The target was a response regulator transcription factor from Pseudomonadota, possibly a single domain of it.

Target sequence: MQPTLQAAPSAPAHSAAEGLLSQRERQVLRLLANGMSNKELSRKLFISENTVESHLRRINGKLGAKNRTQAVTRAREWGLV

Starting minibinder sequence: SESEDEADMLQILRDQKSAISSLLRRYENNPSPSASSVKILASLLSPYVRNYREYYRRRGGGGGEEEEAEEAAEIADMQRRLRRLLRRVLA

Predicted complex (target, then binder):
């Protein structure tokens, strides 16, 4: 019988860029990283496509990203997803 | 839509400034922050400076020079503090 040390759960909210994105922006970014289109995001989150676009503009601005591919890449580099 | 874009930019600036300030304080209070974490913090500053310049450029000299100068001073302070942190973790 071996004692099993459970690895401490990674602290998903603790990252080197903690606090940069709102809770809703992190949610949108995760779904974006999973490949969801704006229409799919709109349906899943029960918001208009215009509101989705507003969240994406804020995310891109905060990450210094020109497009969704850059946004996802940078988010992974910064530990946000 | 232009009005929404300006509101978005202002909110982006506020959130970036708040996050960078909080992270700077956290790492300054940490006796041994990781070099990778401080480097990520450094990379956050560049989009903030870019957004700051774009926001005041769009206002086209229509007021806000005092606010712009105050923000520039805060950015300079963030840059000095970040350089000190980088020296600590890269030494």
């Amino acid at each position: 019988m071996q004692p099993t040390l459970q690895a401490a759960p990674s602290a998903p909210a603790h990252s080197a860029a903690e606090g940069l994105l709102s809770q809703r922006e992190r949610q949108v970014l995760r779904l974006l990283a999973n490949g969801m289109s704006n229409k799919e995001l709109s349906r899943k989150l029960f918001i208009s496509e215009n509101t989705v676009e507003s969240h994406l503009r804020r995310i891109n601005g905060k990450l210094g990203a020109k497009n969704r591919t850059q946004a996802v890449t940078r988010a992974r580099e910064w530990g946000l997803v | 839509s232009e009005s929404e874009d300006e509101a978005d930019m202002l909110q982006i600036l506020r959130d970036q400034k708040s996050a960078i300030s909080s992270l700077l304080r956290r790492y300054e209070n940490n006796p041994s922050p990781s070099a990778s974490s401080v480097k990520i913090l450094a990379s956050l500053l560049s989009p903030y400076v870019r957004n700051y310049r774009e926001y005041y450029r769009r206002r086209g000299g229509g007021g806000g020079e005092e606010e712009e100068a105050e923000e520039a001073a805060e950015i300079a302070d963030m840059q000095r503090r970040l350089r000190r942190l980088l020296r600590r973790v890269l030494a």

All structures and effects on binding described here came from prediction, so they are presumably reasonable estimates, but none was measured.

## Round 1: Positions 4 and 26

The binder's first helix received Glu4 to Ala and Arg26 to Phe. Glu4 had no stable partner, while Arg26 formed a salt bridge with target Glu18. The predicted effect was strongly negative, and the variant could not be placed reliably on the target. Losing the charge pair may have contributed, although neither substitution was tested alone.

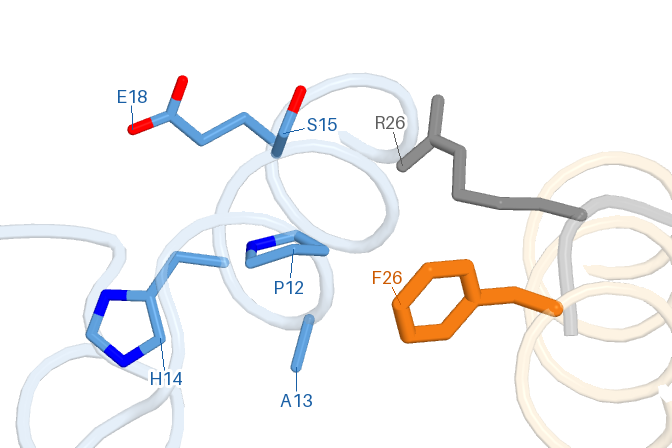
Arg26 to Phe near target His14, Ser15 and Glu18, with the old side chain gray, the new one orange and target residues blue. Each close-up shows one of several predicted models, with close polar atoms joined by dashes; the text goes by what most predictions agree on, which may be fewer bonds.

## Round 2: The second helix

This round combined Ile40 to Asn, Leu44 to Val, Pro47 to Met and Asn51 to Ser. Ile40 and Leu44 rested on target Trp78 and, respectively, Ala16 and Ala17. Pro47 met target Leu63 and Gly64, and Asn51 hydrogen-bonded to the target's Gly61 backbone. Computed binding fell sharply, with no dependable complex. More polar or shorter side chains at 40 and 44 probably covered the tryptophan poorly.

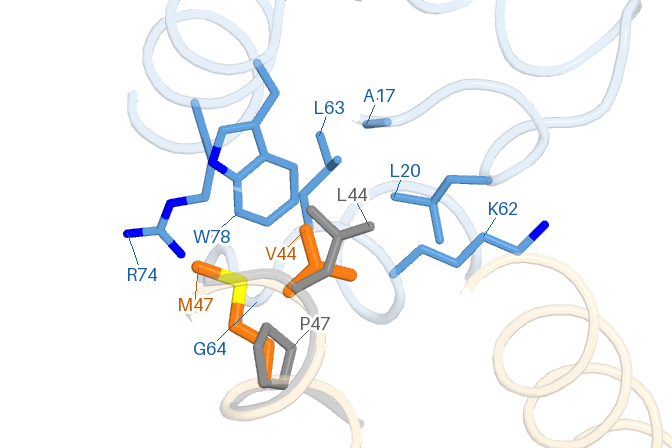
Pro47 to Met and Leu44 to Val, overlaid on the earlier pose near target Leu20, Leu63 and Trp78.

## Round 3: Positions 4, 12, 26 and 47

The substitutions were Glu4 to Ile, Ile12 to Arg, Arg26 to Val and Pro47 to Asn. Ile12 lay against target Arg58, Gly61 and Lys62, and the others were placed as described above. The set was computed to be highly unfavorable, leaving the binding mode uncertain. An arginine between basic target residues could have been repelled, and the salt bridge from position 26 was again removed.

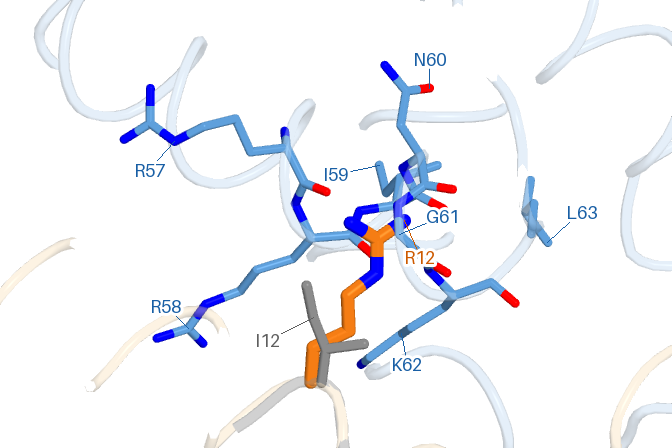
Ile12 to Arg, overlaid on the earlier pose near target Arg58, Gly61 and Lys62.

## Round 4: Positions 23, 26, 27 and 44

Leu23 to Ala, Arg26 to Tyr, Tyr27 to Phe and Leu44 to Tyr came together. These residues faced the target's loop from Ser15 to Glu18, with Tyr27 only grazing it and Leu44 also reaching target Trp78. Computed binding went far down, and no convincing arrangement emerged. Alanine may have left a gap at 23 while tyrosine crowded 44.

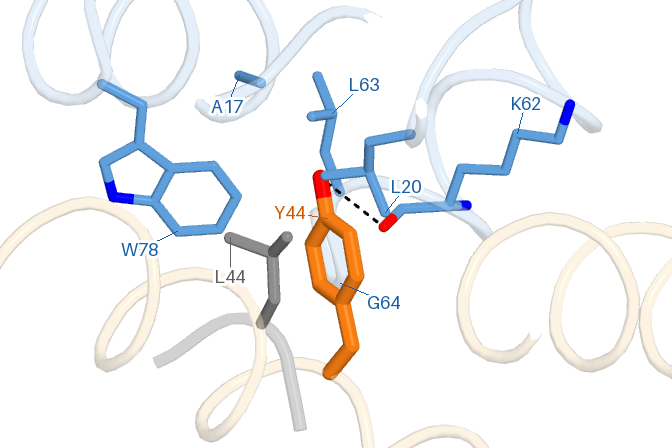
Leu44 to Tyr near target Ala17, Leu20 and Trp78.

## Round 5: Positions 5, 12, 16 and 56

Next came Asp5 to Glu, Ile12 to Val, Gln16 to Thr and Tyr56 to Phe. Asp5 and Tyr56 had no regular partners, and Ile12 sat by target Gly61. Gln16 touched target Leu20 and Lys62, hydrogen-bonding to the latter's backbone.

The predicted effect was neutral, so the start remained the working design. Val12 preserved the isoleucine's contacts, Glu5 reached target Arg57, and Glu4 gained a hydrogen bond to target Asn50. Thr16 kept only target Leu20, so gains and losses may have cancelled.

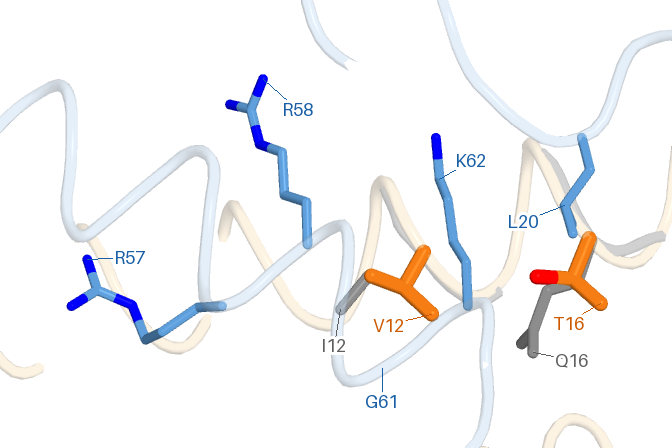
Ile12 to Val and Gln16 to Thr near target Leu20, Arg58 and Lys62.

## Round 6: Positions 15 and 40

Asp15 to Glu was paired with Ile40 to Thr. Asp15 formed a salt bridge with target Lys62 close to the like-charged target Glu25, and Ile40 touched target Ala16 and Trp78. Computed binding went down. Both replacements kept those partners, but binder Gln11 lost target Arg58, and binder Ile12 lost target Gly61 and Lys62. The longer acid may have nudged the helix away, or threonine may have been too polar.

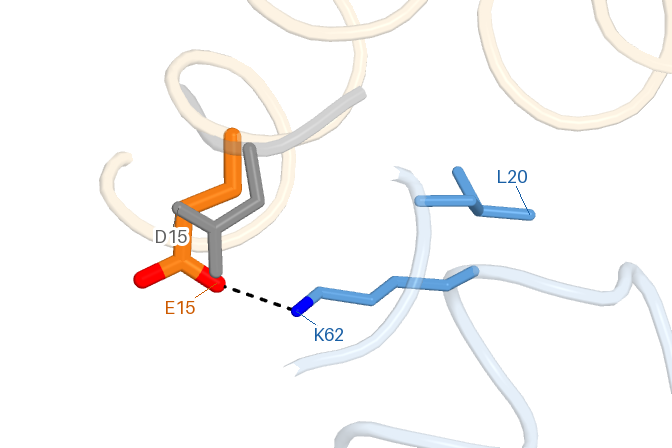
Asp15 to Glu near target Leu20 and Lys62.

## Round 7: Positions 50 and 51

The second helix received Arg50 to Tyr and Asn51 to Trp. Arg50 brushed target Gly64, and Asn51 bonded to the target's Gly61 backbone. The pair was computed to be very unfavorable and gave no trustworthy complex. Bulky rings probably fitted poorly where a small amide had approached the backbone closely.

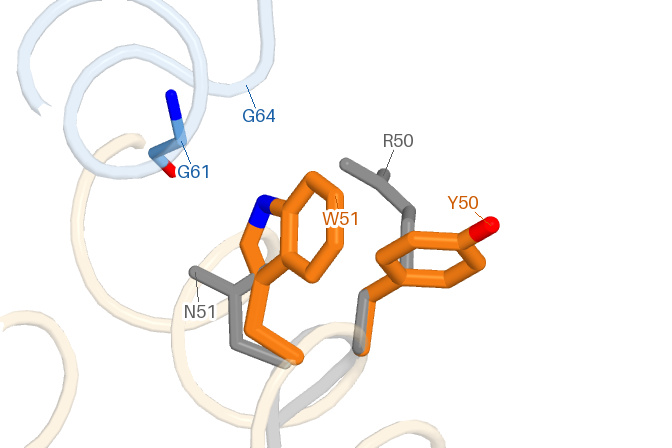
Asn51 to Trp and Arg50 to Tyr, overlaid on the earlier pose near target Gly61 and Gly64.

## Round 8: Positions 5 and 40

Asp5 to Ser changed a residue without a stable partner, and Ile40 to Pro changed one resting on target Ala16 and Trp78. The predicted effect was strongly negative. Neither replacement engaged the target, and binder Leu23 and Leu44 lost target Ala17. Proline lacks the backbone hydrogen used in helical bonding and may have distorted the helix as well as giving up the isoleucine's packing.

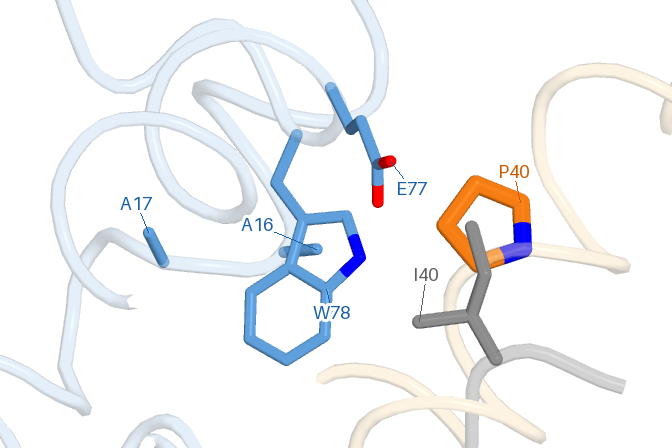
Ile40 to Pro near target Ala16, Ala17 and Trp78.

## Round 9: Positions 19 and 47

Ala19 to His was combined with Pro47 to Ile. Ala19 touched target Gly19 and Leu20, and Pro47 touched target Leu63 and Gly64. Computed binding went up, and this variant became the working design.

Both replacements kept those contacts. His19 added a hydrogen bond to the target's Ala16 backbone, and binder Gln16 gained one to the target's Gly61 backbone, although binder Leu23 and Leu44 lost target Ala17. Histidine may have anchored the loop while isoleucine offered a better nonpolar fit, but their contributions were not separated.

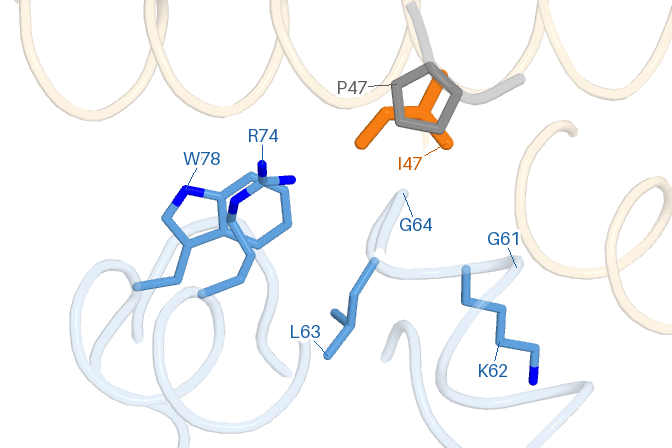
Pro47 to Ile near target Leu63, Gly64 and Trp78.

## Round 10: Positions 5, 12, 16 and 36

The substitutions were Asp5 to Glu, Ile12 to Val, Gln16 to Met and Ser36 to Arg. In the working design, Asp5 formed a salt bridge with target Arg57, Ile12 lay against target Arg58, Gly61 and Lys62, and Gln16 bonded to the backbone of the latter two. Ser36 had no lasting contact.

The predicted effect was positive, and all four were carried forward. Glu5 touched target Arg57 without the salt bridge, Val12 kept its predecessor's partners, and Met16 lay against target Lys62 without hydrogen bonds. Arg36 bonded to the target's Glu77 backbone, Glu4 bonded to target Asn50, and Leu44 reached target Leu20. Methionine may have suited the lysine's hydrocarbon stem, though no single substitution could be credited.

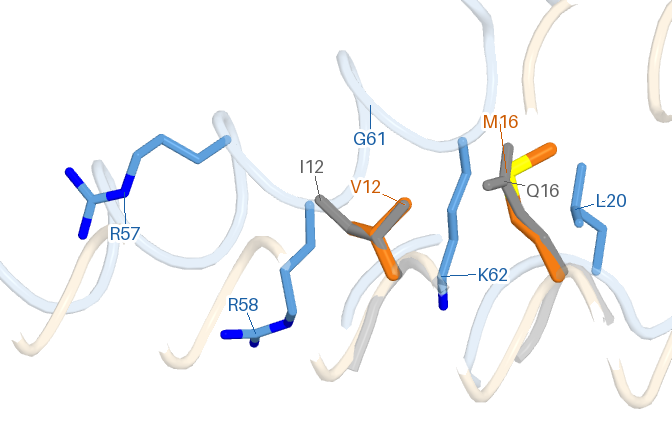
Ile12 to Val and Gln16 to Met near target Leu20, Gly61 and Lys62.

## Round 11: Positions 19, 36, 47 and 50

This round made His19 to Tyr, Arg36 to Lys, Ile47 to Lys and Arg50 to Leu. His19 and Arg36 bonded to the target backbone at Ala16 and Glu77, while Ile47 and, faintly, Arg50 met target Gly64. Computed binding dropped steeply. Tyr19 spread further over the target loop, but Lys36 and Leu50 found no partners. Lys47 put a positive charge near target Arg74 and against nonpolar Leu63 and Trp78, a plausible source of the loss.

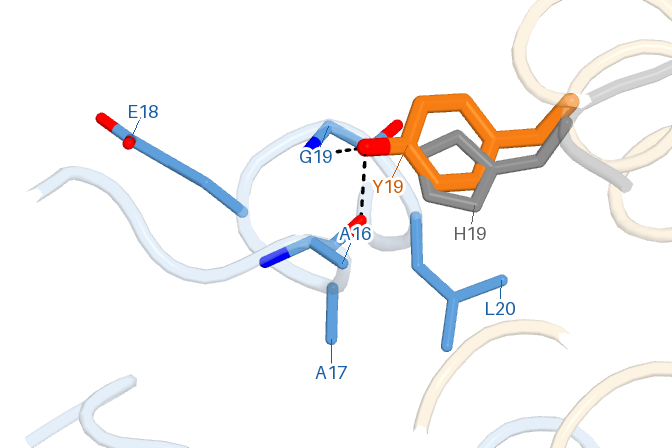
His19 to Tyr near the target loop from Ala16 to Leu20.

## Round 12: Positions 16 and 47

Met16 to Phe and Ile47 to Gln altered the residues lying against target Lys62 and against target Leu63 and Gly64, respectively. The combination was computed to be strongly unfavorable, with no reliable placement. A rigid ring may have fitted less easily than methionine, and glutamine brought polarity to a nonpolar contact.

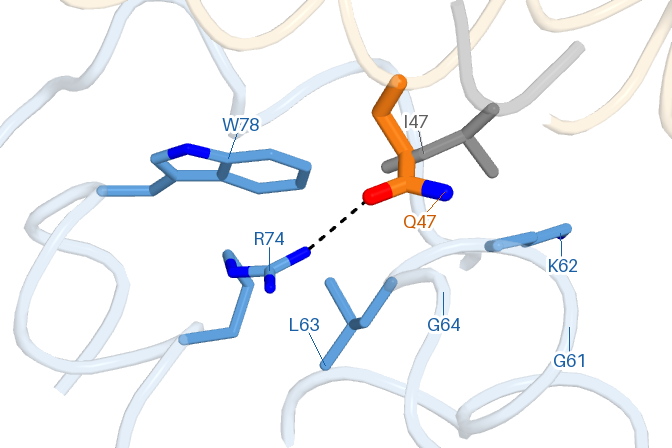
Ile47 to Gln near target Leu63, Gly64 and Trp78.

## Round 13: Positions 36 and 40

Arg36 to Tyr replaced the residue bonded to the target's Glu77 backbone, and Ile40 to Leu replaced one touching target Ala16 and Trp78. Computed binding held level, and the working design stayed. Tyr36 only skimmed the target, while Leu40 kept the old partners and added target Ala17. The hydrogen bond from 36 therefore seemed dispensable, unless the leucine compensated.

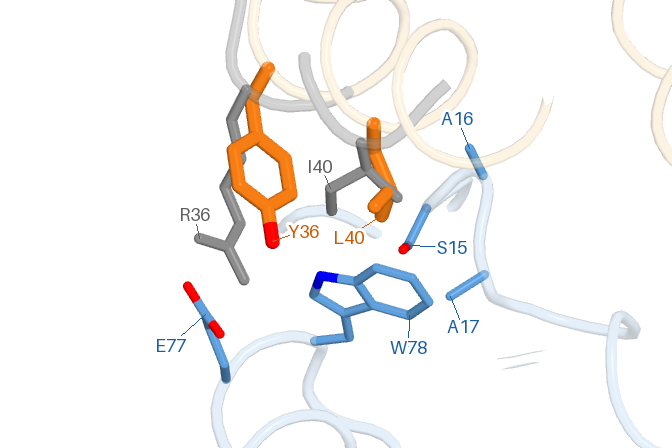
Ile40 to Leu and Arg36 to Tyr near target Ala16, Glu77 and Trp78.

## Round 14: Positions 5, 15, 36 and 47

Glu5 to Met, Asp15 to His, Arg36 to Ala and Ile47 to Met were introduced together. The old residues met target Arg57, Lys62, Glu77 and Leu63, respectively. The predicted effect was heavily negative. The binder moved to a different pose, in which none of the replacements held a contact. Removing acids that faced basic target residues may have helped dislodge it.

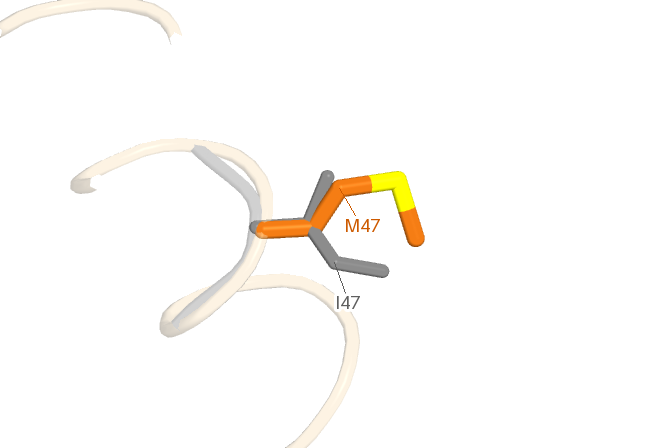
Ile47 to Met, with the two binders superimposed.

## Round 15: Positions 4 and 12

Glu4 to Asp shortened the residue bonded to target Asn50, and Val12 to Ile enlarged the one against target Arg58, Gly61 and Lys62. Computed binding was essentially unchanged, and neither was kept. Asp4 lost the bond and only grazed target Arg57, while Ile12 matched the valine's contacts. Either branched side chain appeared to suit position 12.

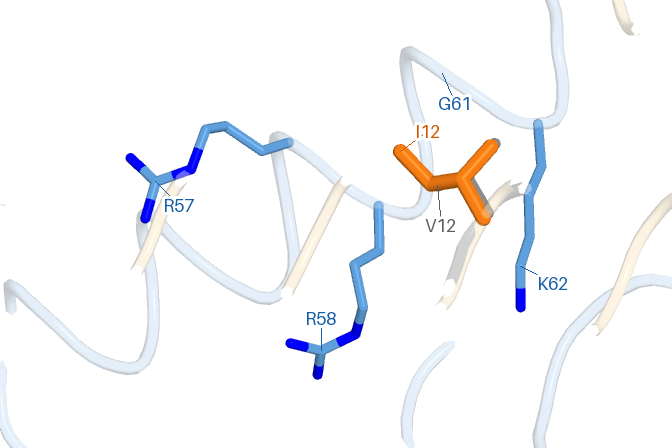
Val12 to Ile near target Arg58, Gly61 and Lys62.

## Round 16: Positions 3, 27, 29 and 63

The binder received Ser3 to Glu, Tyr27 to Phe, Asn29 to Ala and Gly63 to Glu. Only Tyr27 approached the target, lightly, from His14 to Ala16. The set was computed to be neutral and was not adopted. Phe27 still brushed target Ala16 and the others remained unengaged, which probably explained the tolerance.

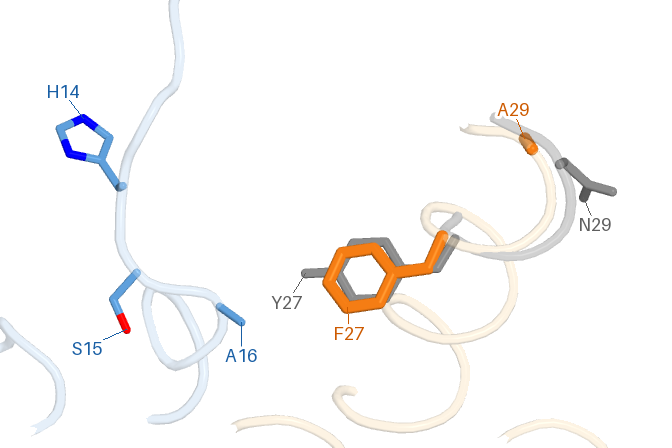
Tyr27 to Phe and Asn29 to Ala, with target His14, Ser15 and Ala16.

## Round 17: Positions 36 and 47

Arg36 to Ala and Ile47 to Trp replaced the partners of target Glu77 and of target Leu63 and Gly64. Computed binding went down sharply, and the complex became uncertain. Since round 13 had tolerated losing the bond from 36, the likelier cause was a tryptophan too large for its site.

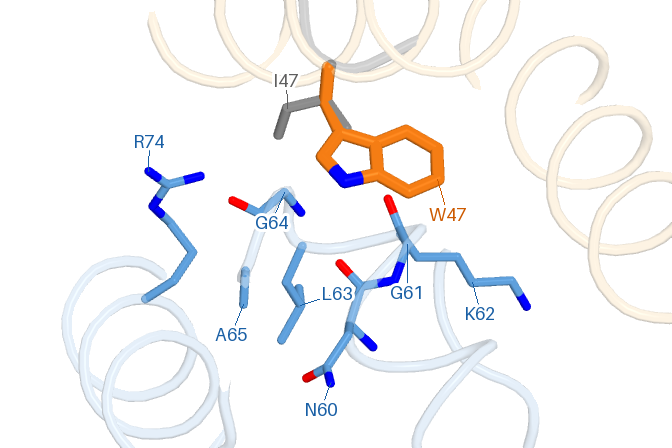
Ile47 to Trp, overlaid on the earlier pose near target Leu63, Gly64 and Arg74.

## Round 18: Positions 4, 12, 19 and 51

This round combined Glu4 to Ser, Val12 to Gln, His19 to Lys and Asn51 to Gln. Glu4, His19 and Asn51 hydrogen-bonded to target Asn50, Ala16 and Gly61, respectively, and Val12 also lay against that glycine. The predicted effect was strongly negative, with no credible docking. Longer polar side chains at 12 and 51 may have disrupted the close approach to the glycine.

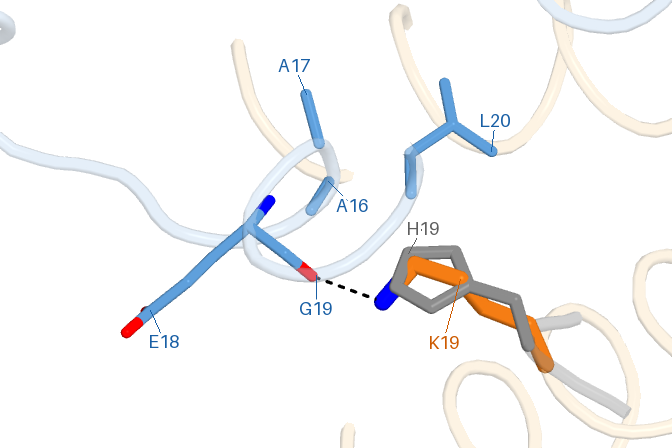
His19 to Lys near target Ala16, Gly19 and Leu20.

## Round 19: Positions 11 and 19

Gln11 to Asp was paired with His19 to Tyr. Gln11 touched target Arg58, while His19 bonded to the target's Ala16 backbone and covered target Gly19 and Leu20. Computed binding stayed about the same, and the working design was retained.

Asp11 formed a salt bridge with target Arg58, and Tyr19 added a bond to the target's Gly19 backbone. Binder Leu23 and Leu44 lost target Ala16 and Leu20, respectively, perhaps offsetting these gains. Tyrosine at 19 was thus unlikely to have caused the drop in round 11 by itself.

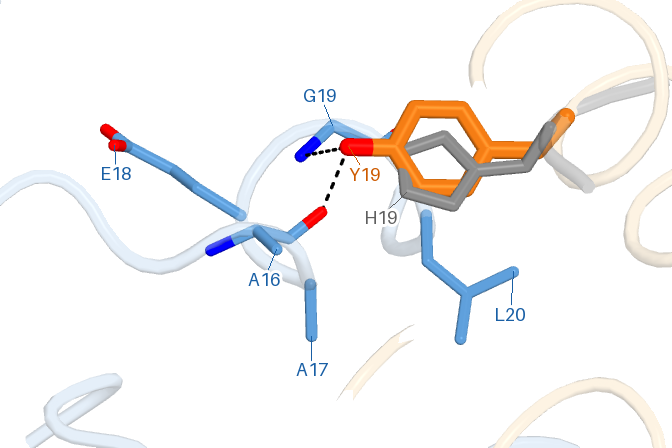
His19 to Tyr near target Ala16, Ala17, Gly19 and Leu20.

## What the predictions favor

The best design came from round 10 and carried Asp5 to Glu, Ile12 to Val, Gln16 to Met, Ala19 to His, Ser36 to Arg and Pro47 to Ile. Its predicted binding was far better than that of the start, with a confidently modelled interface.

Final sequence: SESEEEADMLQVLRDMKSHISSLLRRYENNPSPSARSVKILASLLSIYVRNYREYYRRRGGGGGEEEEAEEAAEIADMQRRLRRLLRRVLA

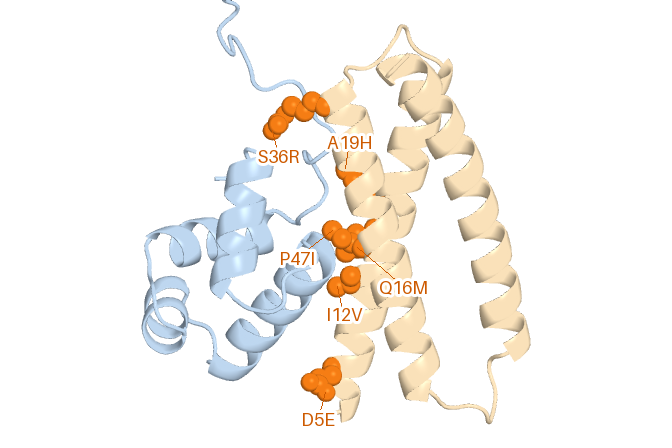
The final complex, with the target pale blue, the binder pale orange and side chains that differ from the start shown as orange spheres.

On the binder's first helix, the predictions favored acids facing the target's basic side chains: Asp8 against Arg57 and Arg58, and Asp15 against Lys62. Position 12 suited valine or isoleucine, and the best design had methionine at 16. Histidine or tyrosine at 19 could both cover the target loop and bond to its backbone.

On the second helix, they favored isoleucine or leucine at 40 and leucine at 44 over target Trp78, isoleucine at 47 against target Leu63 and Gly64, and asparagine at 51 for the target's Gly61 backbone. Positions 4, 27 and 36 allowed some variation.

The changes to avoid, mostly inferred from combined substitutions, were long polar side chains at 12, proline or polar residues at 40, bulky rings at 44 and 51, and lysine, asparagine, glutamine, methionine or tryptophan at 47. Every variant that replaced Arg26 also had much weaker predicted binding, so keeping it seemed prudent, although its salt bridge was not among the final contacts.